# Side-chain swaps at the interface of an antibody Fv with HPr

The starting design is an antibody Fv whose heavy and light chains sit together on a largely helical face of HPr, the phosphocarrier protein of the phosphotransferase system, from Eubacteriales. All structures and binding effects described here are computed, and none is measured.

Target: MERKVTIVNASGLHARPAGMFVKKASEFKSSVEIEFNGKKINAKSIMGVMSLGLAKGNEIKIIANGEDAQSALDALVALVESGFGE

Starting design: VH: QVQLVESGPGRVKPSQTLSLTCTVSGDSISSSIYQDNWIRQPAGKELEWIGRILNSGSTTYNPSLKSRVTISVDRSKNEFSLTLNSVTAADTAVYFCGRYEVGTPQEYWGQGTLVTVSS VL: AIQMTQSPSTLSASVGDRVTITCRASQDLLLALAWYQQKPGKAPKLLIYDEDKLQSGVPTRFSGSGSGTEFTLTISSLQPDDFASYYCQQFGAVLTFGRGTKVEIK

Co-folded model of the target and the binder:
């Protein structure tokens, strides 16, 4: 199960936004990955997410597998689209 | 096996520029997602992070060094480099280069190189 | 800037002991906490990342715990190879090491 979403906040997925994303992803039992430029990383790892260097305007694919995958995607897409309070 | 090796002069005069290169070699590199870091350690003192460069080219530097430091990459040579301007005796340290490879995940470090700032 | 306070600065222990090292941050790290081991003359070695995740190839006697602003590295049964210095590191916007803890033979 997967969803595409575009990063809208000025700082992108660095520091606090990255931590917020990973903490939200970790609330779900499903596995969660981010795909960007043909590469997948574990979305439940802050070190991994920060290594992507995601910036405003980057389009990513969020991939979830498990019983709560739809709920995970809904929450994470909403979080990204909200701009992490920025 | 992935290996990192620091290279550069072992001695630099005060007010000059310290330049180091980290050469990355090995049998295979399965991921193109890396964090490349420089750290240093003065004799008998704590580790100090200098800066990092990501695959995207994004750099981040220690605020205490930011005015003097540049980290760059030469992808054709599989190298990343450190430039530190206007050195003083306080910059004497062992310098380490490191790479964190996300996909595997694996961490690799050079053996370190001593740089002495003296006349 | 995030301040990292690591304690104790030196710890004496015997083989087989349970060792606990504490790191406190001046603000919530949001999972961005790592632990490193360093032996004299060698590069640091990553042990724990993301607060409590064990790096590949690191013995299971090492574990990380804590959250927010207070973190602990535990060595469940100290081995001869574990006498070294240990550093916590926050890796948010910038990276900051703690001052280190030297684990010495008693």

Numbering is sequential along each chain. Heavy Tyr100, light Tyr49 and light Phe91 gather around target Met47. Light Asp50 hydrogen-bonds to target Ser45 and the backbone of Ile46 and Met47, while heavy Gln35 bonds to target Ser51 and the Met47 backbone. On the flanks, heavy Ile33 and Val102 reach a target strand, and light Leu30 and Leu31 lie along the helix bearing target Lys23.

## 1. Heavy Y100F + light L31I

Heavy Y100F + light L31I ranks far worse than the starting design. The swaps remove the hydroxyl from a ring touching target Met47 and move the branch point of a side chain touching Val22 and Lys23. The candidate cannot be placed reliably, so neither swap can be singled out.

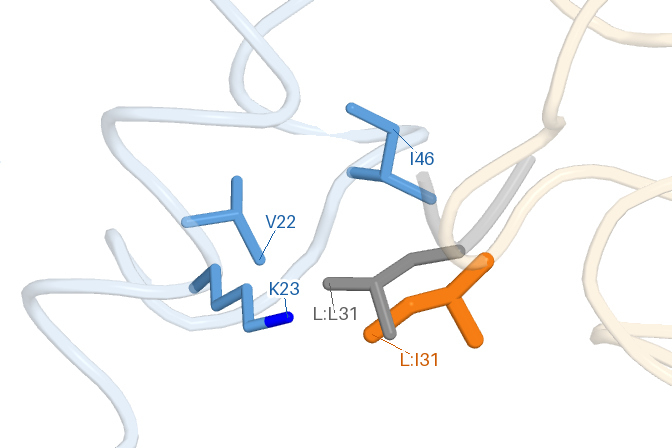
Light L31I beside target Val22, Lys23 and Ile46, with the old side chain gray, the new one orange and target residues blue. The close-ups each come from a single predicted structure, whose polar contacts are dashed; the text counts only contacts that most of the models share.

## 2. Heavy V102A

Heavy V102A is predicted to strengthen binding and becomes the running best. Valine in CDR-H3 rests against target Ile41 and Gly48, whereas alanine only grazes them and Ser51. Reduced contact does not itself explain the gain, although a smaller side chain may relieve crowding.

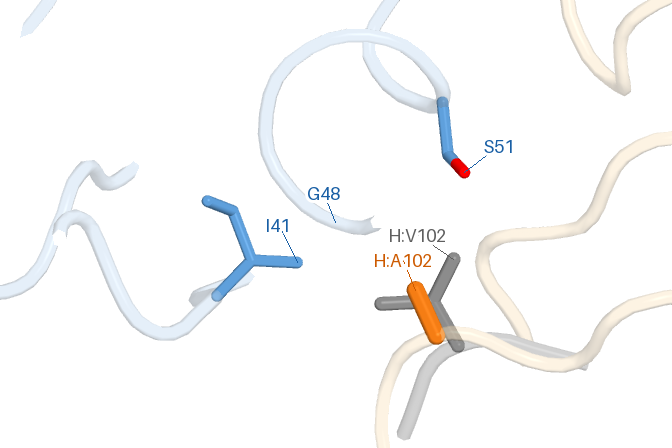
Heavy V102A beside target Ile41, Gly48 and Ser51.

## 3. Heavy S30Y + light D50V

Heavy S30Y + light D50V ranks far below the running best. Neither residue at heavy 30 holds a target contact. Light Val50 still touches target Ile46 but cannot form aspartate's hydrogen bonds, and light Lys53 loses its bond to the target Lys44 backbone. A carboxylate suits the exposed amides at the start of a helix, so its removal is the likelier cause.

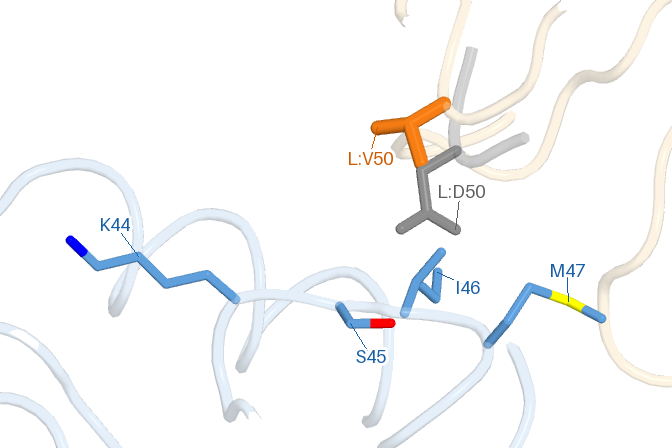
Light D50V beside target Lys44, Ser45, Ile46 and Met47.

## 4. Heavy Y100H

On its own, heavy Y100H is predicted to weaken binding greatly. Tyrosine lies against target Met47, and with histidine no dependable pose emerges. A smaller, more polar ring plausibly covers the methionine less well.

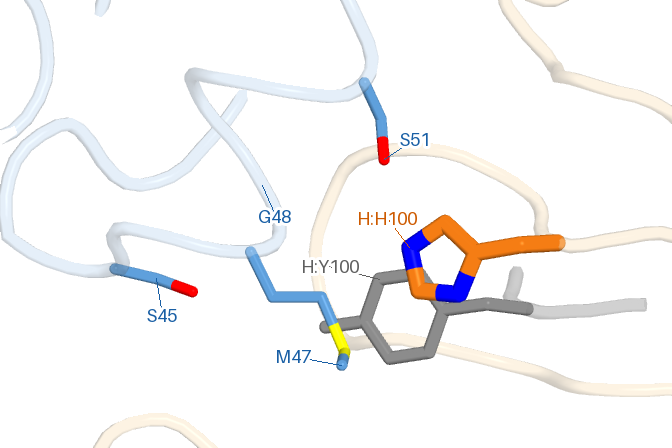
Heavy Y100H beside target Ser45, Met47, Gly48 and Ser51.

## 5. Heavy Y34F

Heavy Y34F leaves the ranking essentially unchanged and is not kept. Either ring in CDR-H1 merely brushes target Ser51, suggesting that the hydroxyl contributes little.

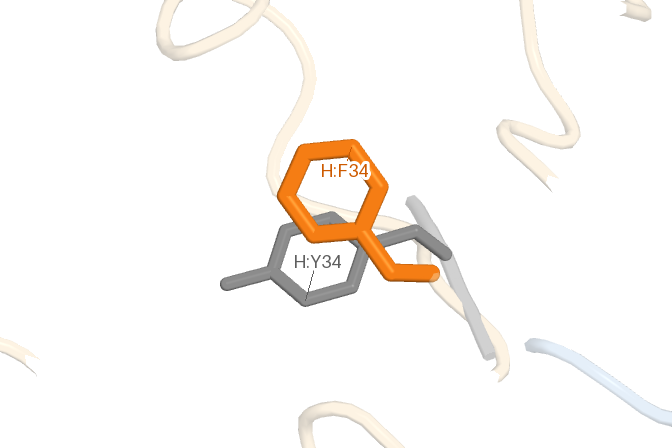
Heavy Y34F, with no target residue near enough to draw.

## 6. Heavy Y100I

With heavy Y100I, the candidate ranks far worse. Isoleucine still contacts target Met47, but heavy Gln35 loses its bond to that residue's backbone, and heavy Ile33 trades target Ile41 and Ser51 for Asn37. Hydrophobic contact alone seems insufficient here: tyrosine's shape may also keep neighbouring contacts aligned.

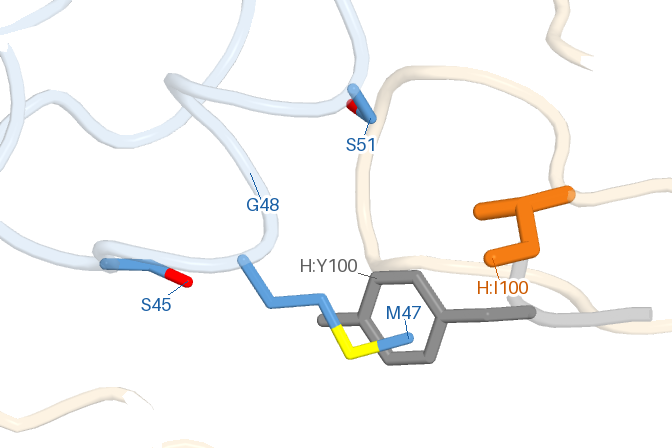
Heavy Y100I beside target Ser45, Met47, Gly48 and Ser51.

## 7. Heavy L54R + light F91E

Heavy L54R + light F91E is predicted to weaken binding. Arginine bonds to the backbone of target Met50 and Ser51 and meets Gly53, all only skimmed by leucine in the running best. Glutamate touches target Met50 but gives up phenylalanine's contacts with Ile46 and Met47. The pose shifts, and heavy Gln35 loses its backbone bond. The cost of a charge beside this nonpolar patch may outweigh the new bonds.

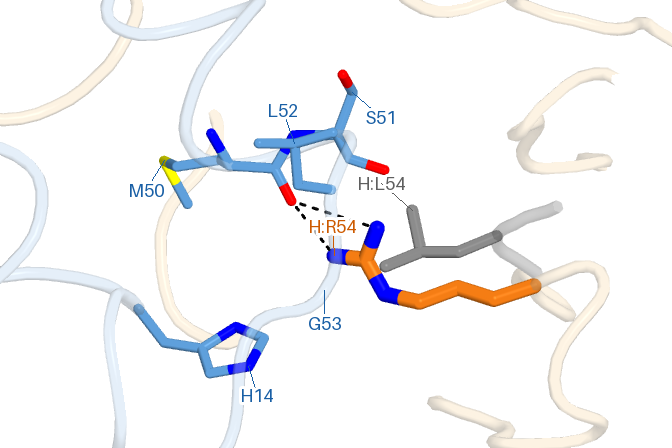
Heavy L54R beside target His14, Met50, Ser51, Leu52 and Gly53.

## 8. Heavy L54F + light D50S

The pair heavy L54F + light D50S ranks far worse. Phenylalanine gains packing against target His14, Ser51 and Gly53, but serine scarcely reaches Ile46 and keeps none of aspartate's hydrogen bonds. Heavy Gln35 and light Lys53 also lose their bonds to the target backbone. A short, neutral hydroxyl appears to be a poor substitute for the carboxylate.

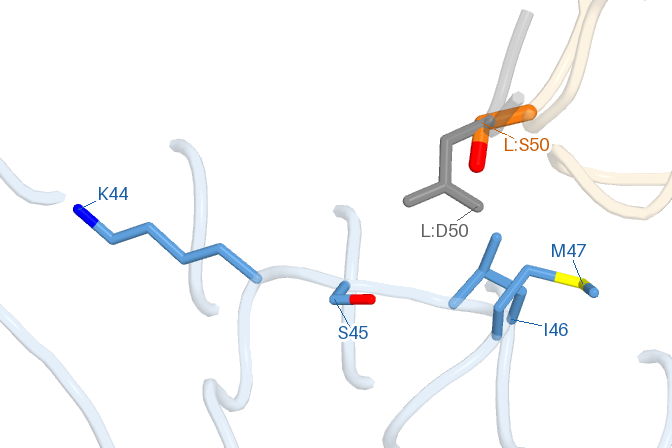
Light D50S beside target Lys44, Ser45, Ile46 and Met47.

## 9. Heavy Y100D + light L30E

For heavy Y100D + light L30E, predicted binding is much weaker. Glutamate might complement target Arg16 and Lys23, which light Leu30 touches, but there is no trustworthy pose to show it. Replacing the ring beside target Met47 with a charge is a plausible cause, though not an isolated one.

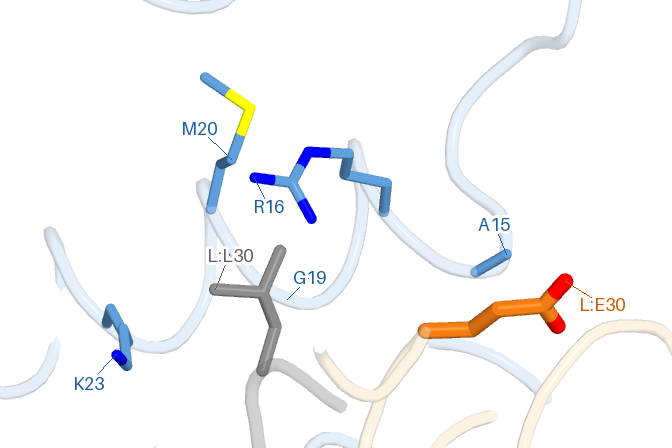
Light L30E, laid onto the earlier design's pose, beside target Arg16, Gly19 and Lys23.

## 10. Heavy S32Y + heavy Q35V

Heavy S32Y + heavy Q35V ranks about level with the running best, which stays. Tyrosine loses serine's faint contact with target Lys39, and valine retains contact with Ser51 without glutamine's hydrogen bonds. Meanwhile, the heavy Ser30 backbone bonds to target Lys39 and heavy Tyr100 reaches target Ser51, which may compensate.

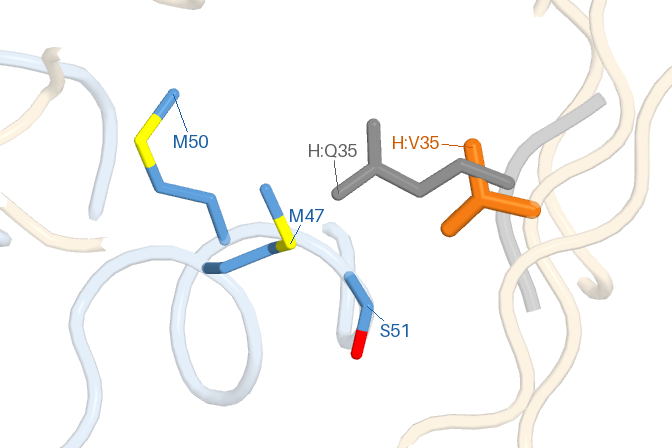
Heavy Q35V beside target Met47, Met50 and Ser51.

## 11. Heavy N55I + light G92V

Heavy N55I + light G92V ranks better, and both swaps are carried forward. In CDR-L3, glycine hardly touches target Ala15 and Met50, whereas valine settles against Ala15. Heavy Ile55 gains only a glancing contact with target Ser51. Covering the alanine's methyl group is the more evident explanation, but the swaps are not tested separately.

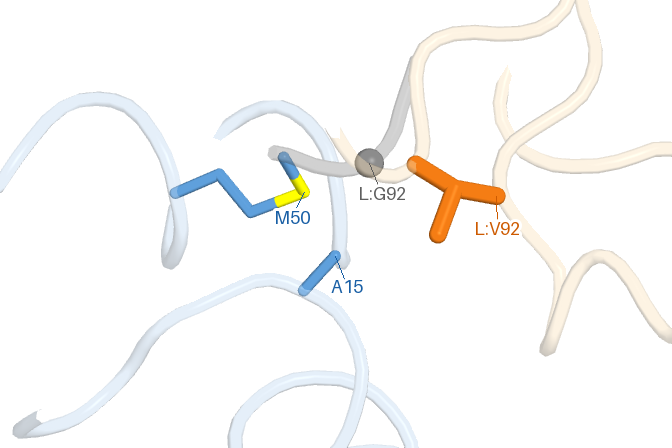
Light G92V beside target Ala15 and Met50.

## 12. Heavy Y100G + light F91W

Heavy Y100G + light F91W is predicted to weaken binding sharply. Glycine removes a ring from target Met47, while tryptophan enlarges the one against Ile46, Met47 and Met50. A cavity, crowding or both could result, but the pose is too uncertain to tell.

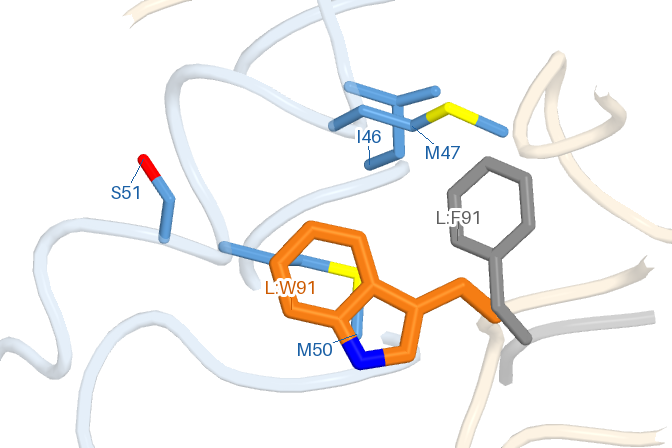
Light F91W beside target Ile46, Met47, Met50 and Ser51.

## 13. Heavy S30N + light F91M

The candidate carrying heavy S30N + light F91M ranks worse. Light Met91 keeps contact with target Met47 but not Ile46 or Met50, suggesting that a flexible chain spans this patch less well than a flat ring. Heavy position 30 also loses its slight touch on target Lys39, and heavy Ile33 parts from target Ile41.

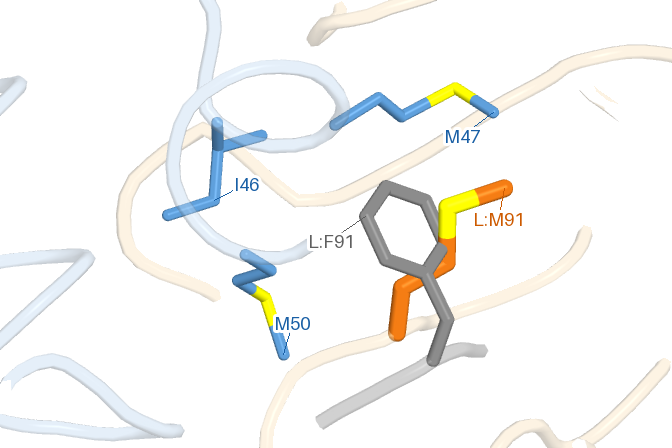
Light F91M beside target Ile46, Met47 and Met50.

## 14. Heavy S32W + heavy Y100G

Heavy S32W + heavy Y100G ranks far worse. Tryptophan adds bulk where serine just reaches target Lys39, and glycine again removes the ring beside target Met47. No reliable arrangement is found, but the result agrees with the other replacements of heavy Tyr100.

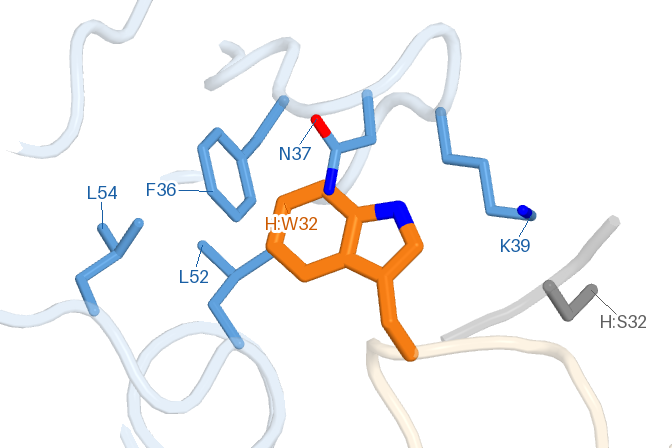
Heavy S32W, laid onto the earlier design's pose, beside target Phe36, Asn37, Lys39 and Leu52.

## 15. Light Y49L + light D50L

Light Y49L + light D50L is predicted to weaken binding. Leucine at framework position 49 still meets target Met47, but light Leu50 makes no lasting contact. Light Glu51 now touches target Ser45 and bonds to the Ile46 backbone, perhaps partly replacing the lost carboxylate, while light Leu31 leaves target Val22 and Lys23.

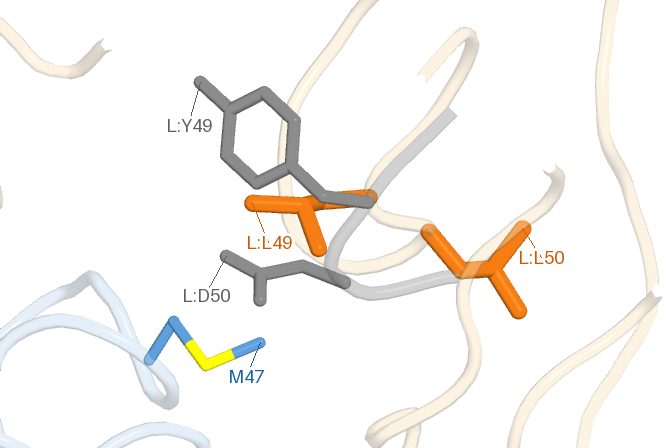
Light Y49L + light D50L beside target Met47, with the old binder laid onto the new pose.

## 16. Heavy I55T + light V92F

Heavy I55T + light V92F is predicted to strengthen binding and becomes the running best. Phenylalanine extends valine's contact with target Ala15 to Arg16, whose long side chain and flat guanidinium can suit an aromatic ring. Light Leu30 gains target Gly19 and Lys23, although light Leu31 loses Val22. Heavy Thr55 has no persistent contact, so the ring is the probable, though unproven, source of the gain.

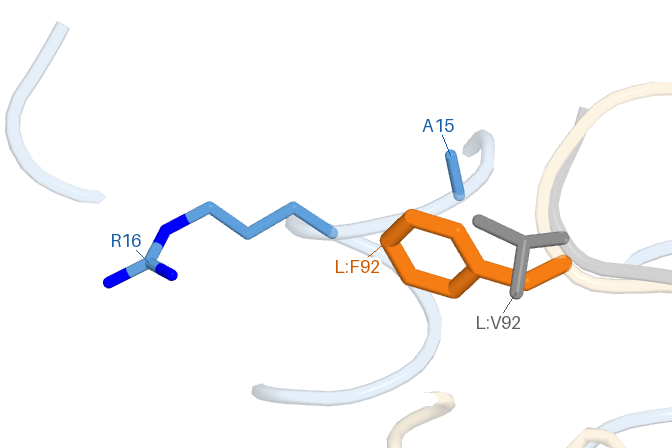
Light V92F beside target Ala15 and Arg16.

## 17. Heavy D36Y + light L30S

Heavy D36Y + light L30S ranks far worse. Serine removes the nonpolar bulk lying against target Arg16, Gly19 and Lys23. Heavy Asp36 has no stable target contact, but tyrosine there might disturb the Fv itself. Without a credible pose, the cause remains open.

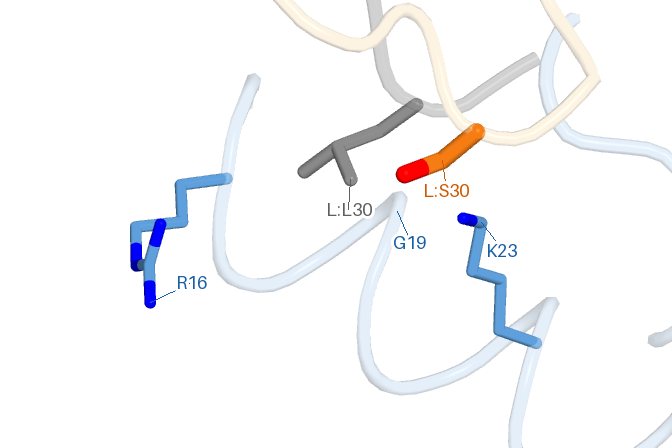
Light L30S, laid onto the earlier design's pose, beside target Arg16, Gly19 and Lys23.

## The resulting design and the preferences of HPr

The overall best is candidate 16, which differs from the starting design by heavy N55T + heavy V102A + light G92F and ranks far better, with a confidently predicted interface.

Final design: VH: QVQLVESGPGRVKPSQTLSLTCTVSGDSISSSIYQDNWIRQPAGKELEWIGRILTSGSTTYNPSLKSRVTISVDRSKNEFSLTLNSVTAADTAVYFCGRYEAGTPQEYWGQGTLVTVSS VL: AIQMTQSPSTLSASVGDRVTITCRASQDLLLALAWYQQKPGKAPKLLIYDEDKLQSGVPTRFSGSGSGTEFTLTISSLQPDDFASYYCQQFFAVLTFGRGTKVEIK

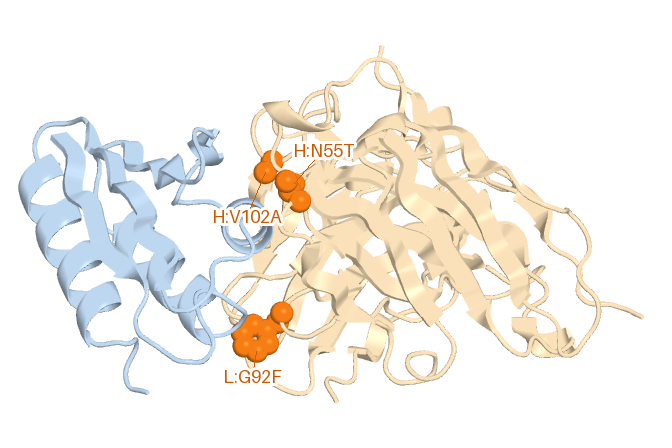
The final complex, with the target pale blue, the binder pale orange and side chains that differ from the start as orange spheres.

The predictions favor an aromatic enclosure of target Met47, with tyrosine at heavy 100 and phenylalanine at light 91, next to an aspartate at light 50 that bonds to the start of the target helix. The evidence is most direct for heavy Tyr100, since the other two are only changed alongside a second swap.

Around this core, they favor a small side chain at heavy 102 and, less certainly, a large nonpolar one at light 92 over target Ala15 and Arg16. Heavy Ile33 and light Leu30 and Leu31 supply nonpolar contacts on the flanks, while the hydrogen bonds of heavy Gln35 appear replaceable. The changes to avoid are replacing either central ring, putting a charge in its place, or removing the carboxylate at light 50, even when new contacts form at the rim.